# Fitting a minibinder to ADP-ribose pyrophosphatase

The surface that the binder covered on this bacterial ADP-ribose pyrophosphatase comprised an exposed strand, the end of a neighbouring helix and the C-terminal tail. All structures and binding effects described here were computed, and only experiments could confirm them.

Target sequence: MALVKPCPQCGHSIVHYRNPVPTVDTLIHLPGRGVVLIERLNEPYGWALPGGFVDYGESAEAAAIREAKEETGLTVELTSLLGVYSHPSRDPRQHTLSVVYIAQALDPDELAAGDDAKNLSVFPVGQWPKPLCFDHERILNDYATLLNRVKPL

Starting minibinder, 66 residues: GRQRILFRAFNGYLHDDIVVERRGDSGFVEYEGRTFRFDFDPDASDDEREDTLRAALDLIIFERKQ

Here is the predicted structure of the unmutated complex.
Amino acid sequence: MALVKPCPQCGHSIVHYRNPVPTVDTLIHLPGRGVVLIERLNEPYGWALPGGFVDYGESAEAAAIREAKEETGLTVELTSLLGVYSHPSRDPRQHTLSVVYIAQALDPDELAAGDDAKNLSVFPVGQWPKPLCFDHERILNDYATLLNRVKPL
Amino acid sequence: GRQRILFRAFNGYLHDDIVVERRGDSGFVEYEGRTFRFDFDPDASDDEREDTLRAALDLIIFERKQ
Repeated sequence: MALVKPCPQCGHSIVHYRNPVPTVDTLIHLPGRGVVLIERLNEPYGWALPGGFVDYGESAEAAAIREAKEETGLTVELTSLLGVYSHPSRDPRQHTLSVVYIAQALDPDELAAGDDAKNLSVFPVGQWPKPLCFDHERILNDYATLLNRVKPL
Repeated sequence: GRQRILFRAFNGYLHDDIVVERRGDSGFVEYEGRTFRFDFDPDASDDEREDTLRAALDLIIFERKQ
């Protein structure tokens, strides 16, 4: 929704746009181990997917790769778009949306918590820690459902 | 029935050797000599079913990386 405010110099109406803030999250599934989650250092406290805000001038894909490296130490290749999660109340801090990718780690032995994370761990699919921040329980459950719908014969 | 499809994977590569067979709320994918079963949510719309198939194809294609 656009806002209209007077210019402080001349009173002419100026249109301001109030857009949701774009973020990204990345599902890094380590084969045989599970999904990488971080424990947040800041509110809201709890476990979350590695991710963050998309910087101005940065693509969502680049932000996802950058945030994964910063928070987990892993260099990732994005392999799919899981979905866009955009409920207005998903983030208690502000109106955000998240573009959520699935990724493979190119260097899984480099896994290490970044300076911005309290802790990091790998959780078997469906065995998520508590509490999960934001709408990340739904995201993780959607991923588990997708995996269950595709099986080798 | 069985259908050979043209599919652009998430990394941009074009695949023309994928066979899909739908059977009600499920189906099969043949890719590089392997066969996979996939299932739809029975309540899914046509658009949601296409999204499920696209996600399944990316999972299958990328499972062979590394």

The binder's fifth strand paired with the tail, its Thr35, Arg37 and Asp39 forming backbone hydrogen bonds with target Leu153, Lys151 and Arg149. The binder's helix lay across target Leu146, Leu147 and Thr79, while a loop covered the exposed strand.

Each mutant was made from and compared with the reference, meaning the best design up to that point.

## The binder's helix and the loop before it

The first mutant had leucine in place of Arg64, a helix residue with no steady hold on the target. Predicted binding improved greatly, and this became the reference. Leu64 rested against target His29 and Thr79, where a compact nonpolar side chain probably settled more easily than a long, charged one.

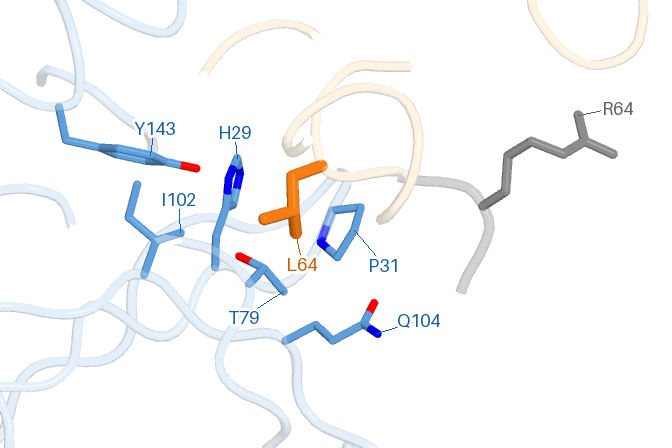
Leucine (orange) in place of Arg64 (gray), with target His29, Thr79 and their neighbours in blue and the old binder laid onto the new pose. Only one of the repeated predictions is pictured each time, with dashes for its possible hydrogen bonds; the discussion ignores those that don't recur across predictions.

Glutamine was put in place of Ala55, which touched target Leu146. The edit improved predicted binding and was kept. Gln55 still met Leu146 and also hydrogen-bonded to the backbone of target Leu81 and Leu82, suggesting that its amide satisfied polar groups beyond alanine's reach.

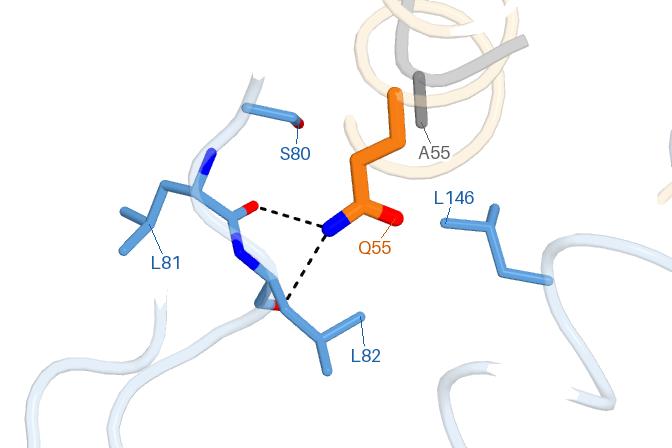
Glutamine in place of Ala55, with target Leu81, Leu82 and Leu146.

Glutamate in place of loop residue Asp41 came with isoleucine in place of helix residue Thr52; both originals only grazed target Arg149. Predicted binding was reduced. Both new side chains lay against Arg149, and Glu41 formed a salt bridge with it, so the contacts did not explain the loss.

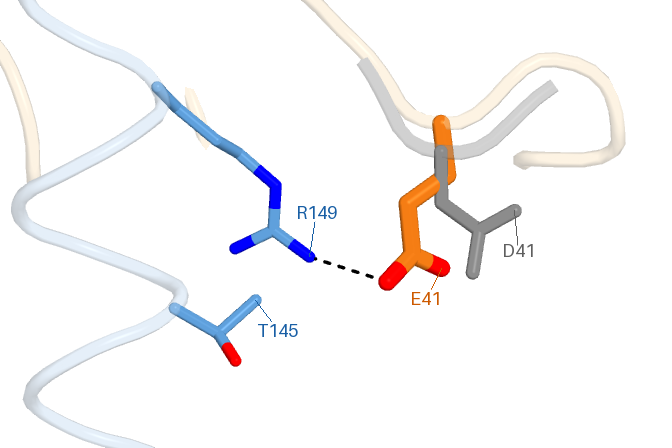
Glutamate in place of Asp41, with target Thr145 and Arg149.

## Where the binder's strand and helix flank the tail

On the pairing strand, glutamate went in place of Phe38, which lightly touched target Arg149 and Val150. Predicted binding fell sharply, and the binder could not be placed reliably. A charge here may have disturbed the nonpolar packing between the binder's strand and helix.

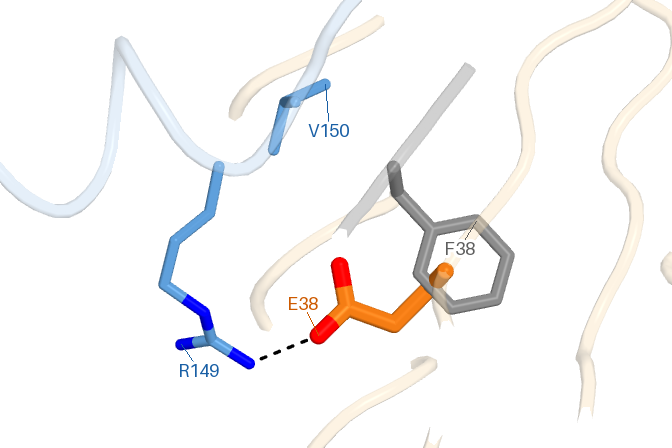
Glutamate in place of Phe38, with target Arg149 and Val150.

Another mutant carried glutamate in place of both Arg37, the backbone partner of target Lys151, and Gln55, which bonded to target Leu81 and Leu82. Predicted binding was greatly reduced, with no dependable pose. Glutamate lacks glutamine's side-chain hydrogen-bond donor, a plausible cost, although the charge reversal at position 37 could also have been responsible.

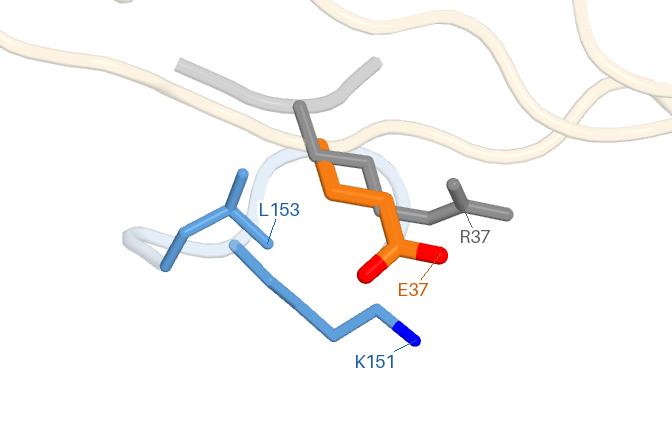
Glutamate in place of Arg37, with target Lys151 and Leu153.

Phenylalanine was tried in place of Leu59, which sat against Leu146 and Leu147 on the target's helix. A large reduction in predicted binding followed. The arrangement of the complex became uncertain, perhaps because a rigid ring could not fit between the helices.

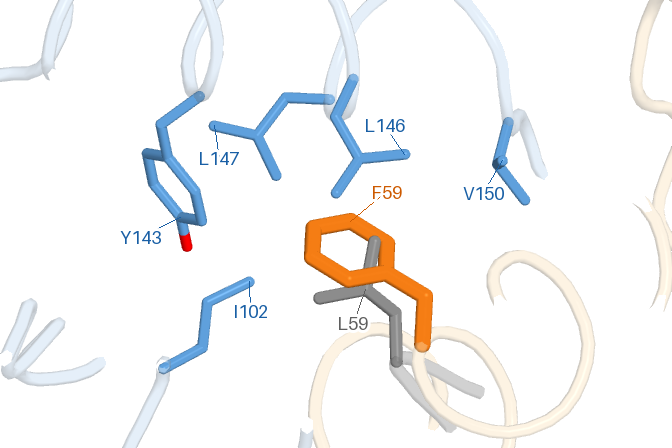
Phenylalanine in place of Leu59, with target Tyr143, Leu146 and Leu147.

Next came valine in place of Gln55, the link between target Leu146 and the backbone of Leu81 and Leu82. This reduced predicted binding. Valine kept the Leu146 contact but could not form those hydrogen bonds, and new ones from binder Arg54 and Asp58 apparently did not compensate.

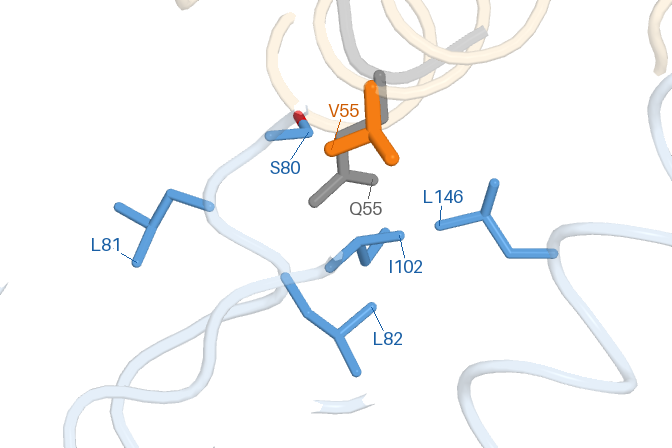
Valine in place of Gln55, with target Leu81, Leu82 and Leu146.

Tyrosine in place of that same Gln55 was combined with glutamine in place of Asp39, the backbone partner of target Arg149. Predicted binding dropped steeply, and no trustworthy pose emerged. Tyrosine's bulk was a possible cause, but neither edit was tested alone.

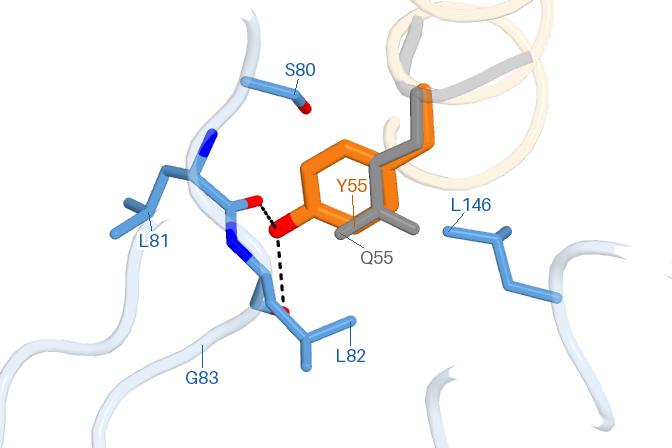
Tyrosine in place of Gln55, with target Leu81, Leu82 and Leu146.

Arginine went in place of Asp39, and leucine in place of Phe40, a loop residue that brushed the same target Arg149. Predicted binding was essentially unchanged, so the reference stayed. Arg39 preserved the backbone bond and Leu40 remained peripheral, consistent with pairing that depended little on these side chains.

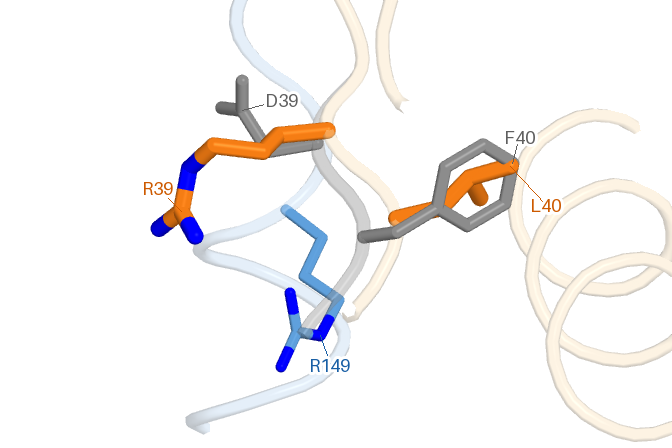
Arginine in place of Asp39 and leucine in place of Phe40, with target Arg149.

Tryptophan in place of Phe36, which lay on target Val150, Lys151 and Pro152, accompanied alanine in place of Lys65, which touched Val150 and bonded to the target backbone there and at Leu147. Predicted binding improved, and both edits were carried forward. Trp36 covered the same residues, while Ala65 kept only the packing against Val150. The broader ring may have fitted the tail better, though either edit could have supplied the gain.

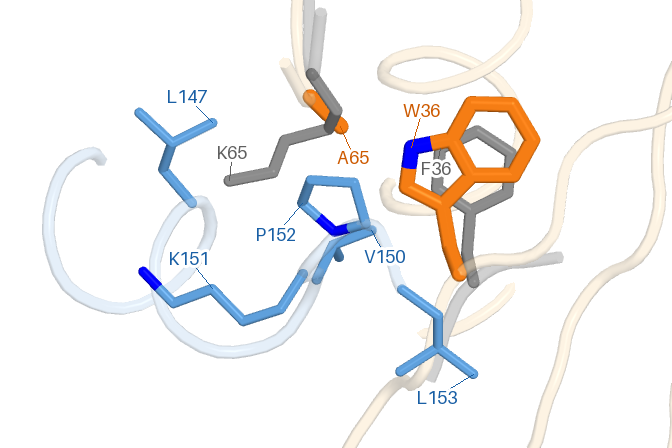
Tryptophan in place of Phe36 and alanine in place of Lys65, with target Leu147 and Val150 through Leu153.

Tryptophan was then put in place of Leu59, still against target Leu146 and Leu147. Predicted binding was much reduced, and the binder's position was unresolved. Together with the phenylalanine result, this suggested a space too tight for aromatic rings.

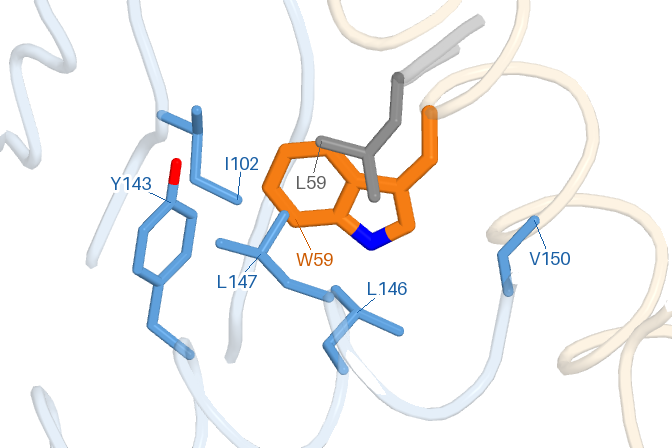
Tryptophan in place of Leu59, with target Tyr143, Leu146 and Leu147.

## Around the target's exposed strand

One mutant paired valine in place of Phe38, which skimmed target Arg149 and Val150, with phenylalanine in place of Asp51, a helix residue lacking any lasting target contact. With predicted binding improved, it became the reference. Val38 hardly met the target, whereas Phe51 lay on target Leu81, and binder Asp58 gained a hydrogen bond to target Ser80. Covering the leucine plausibly helped, but the two edits were not separated.

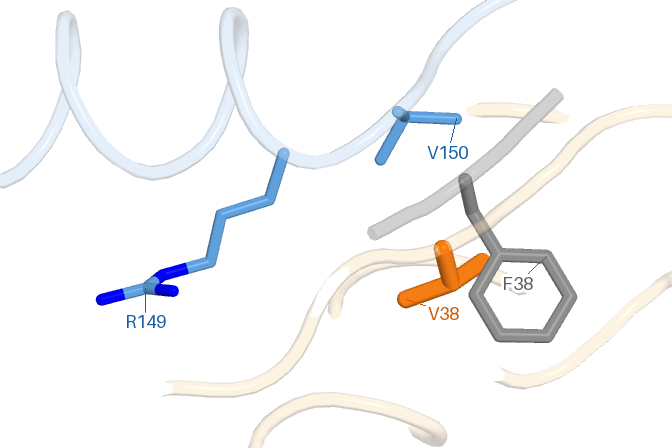
Valine in place of Phe38, with target Arg149 and Val150.

Isoleucine in place of Val20, away from the interface, came with serine in place of Phe62, which touched target Thr79 and bonded through its backbone to Gln104. Predicted binding held about level, and neither edit was kept. Ser62 made both contacts, so the ring seemed dispensable.

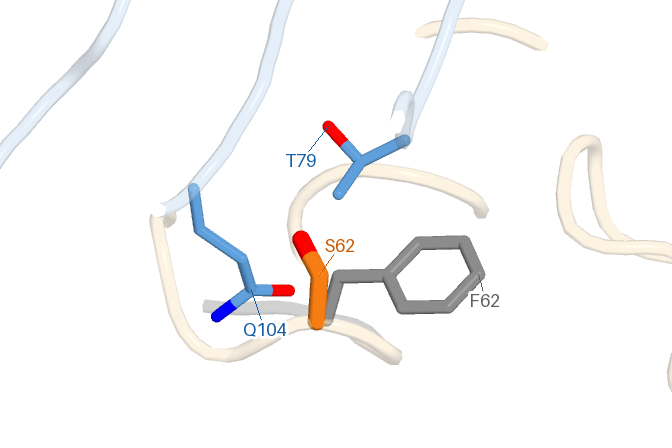
Serine in place of Phe62, with target Thr79 and Gln104.

Proline went in place of Phe10, whose ring reached from a loop onto target Leu78 through Leu81 and Tyr101. The result was reduced predicted binding. Pro10 touched only Thr79, probably being too small to cover the patch.

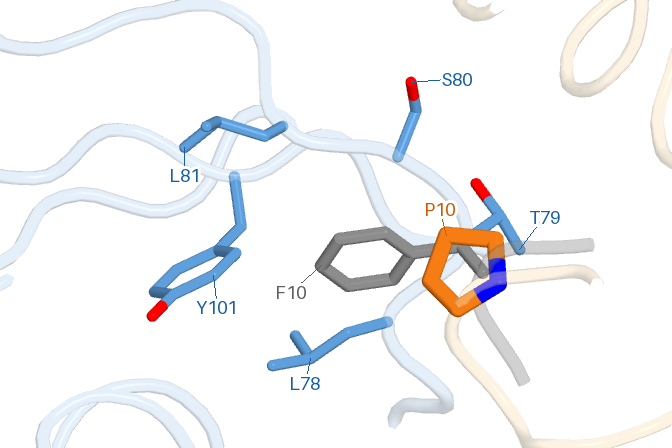
Proline in place of Phe10, with target Leu78 through Leu81 and Tyr101.

Methionine in place of Phe51, which rested on target Leu81, was joined by tyrosine in place of Gln55, which bonded to the backbone of Leu81 and Leu82. Predicted binding was severely reduced. Tyr55 retained glutamine's contacts, but Met51 lost Leu81, and binder Asp58 lost target Thr79 and Ser80. Either edit might have loosened the helix's fit along this strand.

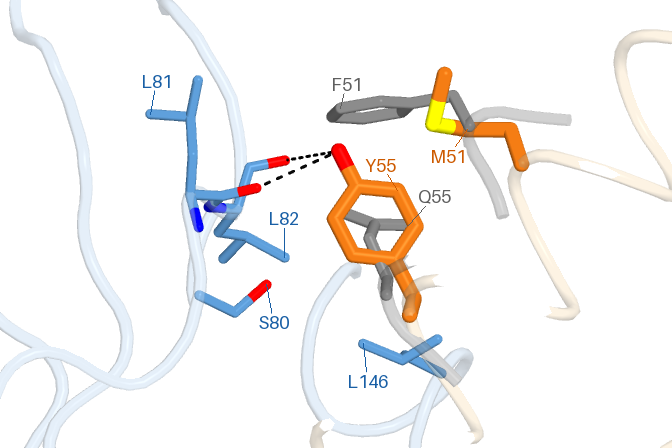
Tyrosine in place of Gln55 and methionine in place of Phe51, with target Ser80, Leu81, Leu82 and Leu146.

## Along the target's tail

Isoleucine was tried in place of Arg37, which paired with target Lys151 and touched Leu153, along with leucine in place of Ile60, which met target Val150. Predicted binding showed no real change, and the reference stood. Ile37 kept the backbone bond and leaned on Lys151 instead of Leu153, while Leu60 still met Val150, apparently an even exchange.

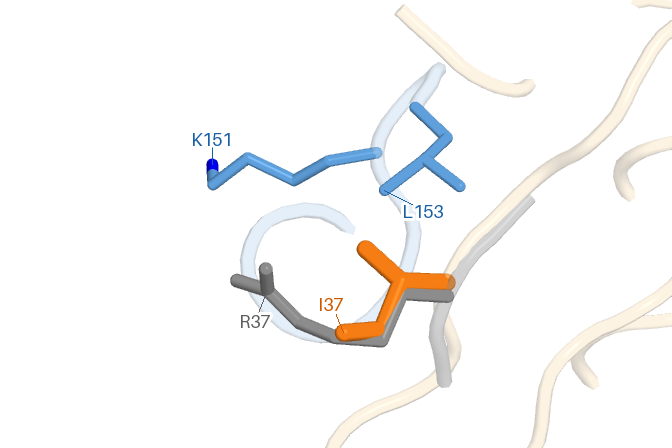
Isoleucine in place of Arg37, with target Lys151 and Leu153.

Aspartate was put in place of Thr52, at the fringe of target Arg149. Predicted binding declined. Asp52 formed no salt bridge with the arginine, and binder Phe51 lost target Leu81 while Asp58 lost its bond to Ser80. Aspartate, a poor helix former, may have unsettled this stretch.

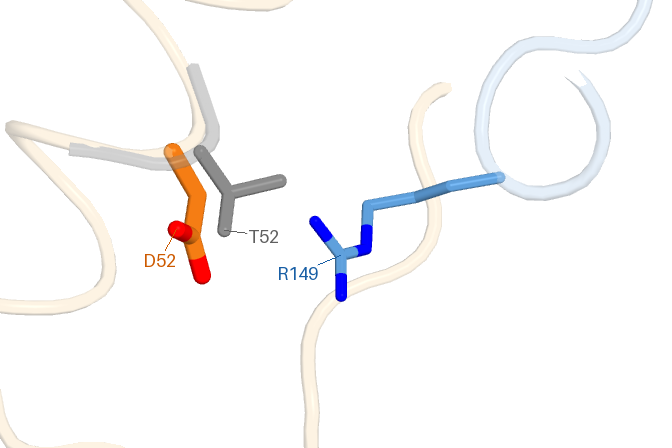
Aspartate in place of Thr52, with target Arg149.

Tryptophan in place of Val38, which grazed target Arg149, came with valine in place of Ile60, which lay on target Val150. The pair reduced predicted binding. Trp38 reached Val150 as Val60 nearly lost it, and binder Asp39 gave up a hydrogen bond to Arg149. Crowding by the ring or weaker packing by the shorter side chain could have been the cause.

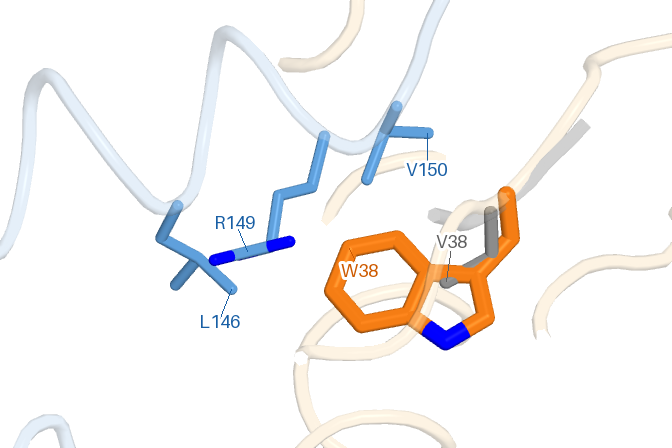
Tryptophan in place of Val38, with target Leu146, Arg149 and Val150.

## The interface as a whole

The best design carried Trp36, Val38, Phe51, Gln55, Leu64 and Ala65. Its predicted binding was greatly improved over the start, and its interface was modelled with confidence.

Final sequence: GRQRILFRAFNGYLHDDIVVERRGDSGFVEYEGRTWRVDFDPDASDDEREFTLRQALDLIIFELAQ

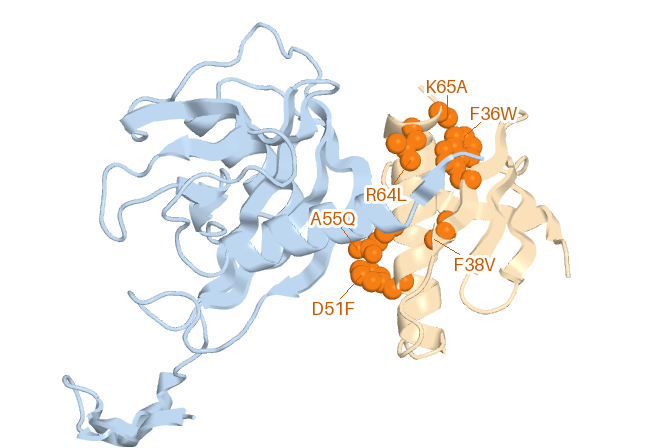
The final complex, with the target pale blue, the binder pale orange and side chains that differ from the start as orange spheres.

The predictions favored a binder that paired with the target's tail through the backbone of positions 35, 37 and 39, with an aromatic ring at 36 over target Val150 to Pro152. Along the exposed strand, they favored phenylalanine at binder position 10, probably another at 51, and glutamine at 55 to bond with the target backbone. Elsewhere on the binder's helix, aliphatic side chains fared best: leucine at 59 and 64, and isoleucine or leucine at 60.

The single edits to avoid were aromatic rings at 59, glutamate at 38, aspartate at 52, valine at 55 and proline at 10. Tyrosine and glutamate at 55 were also suspect, although they appeared only alongside other edits.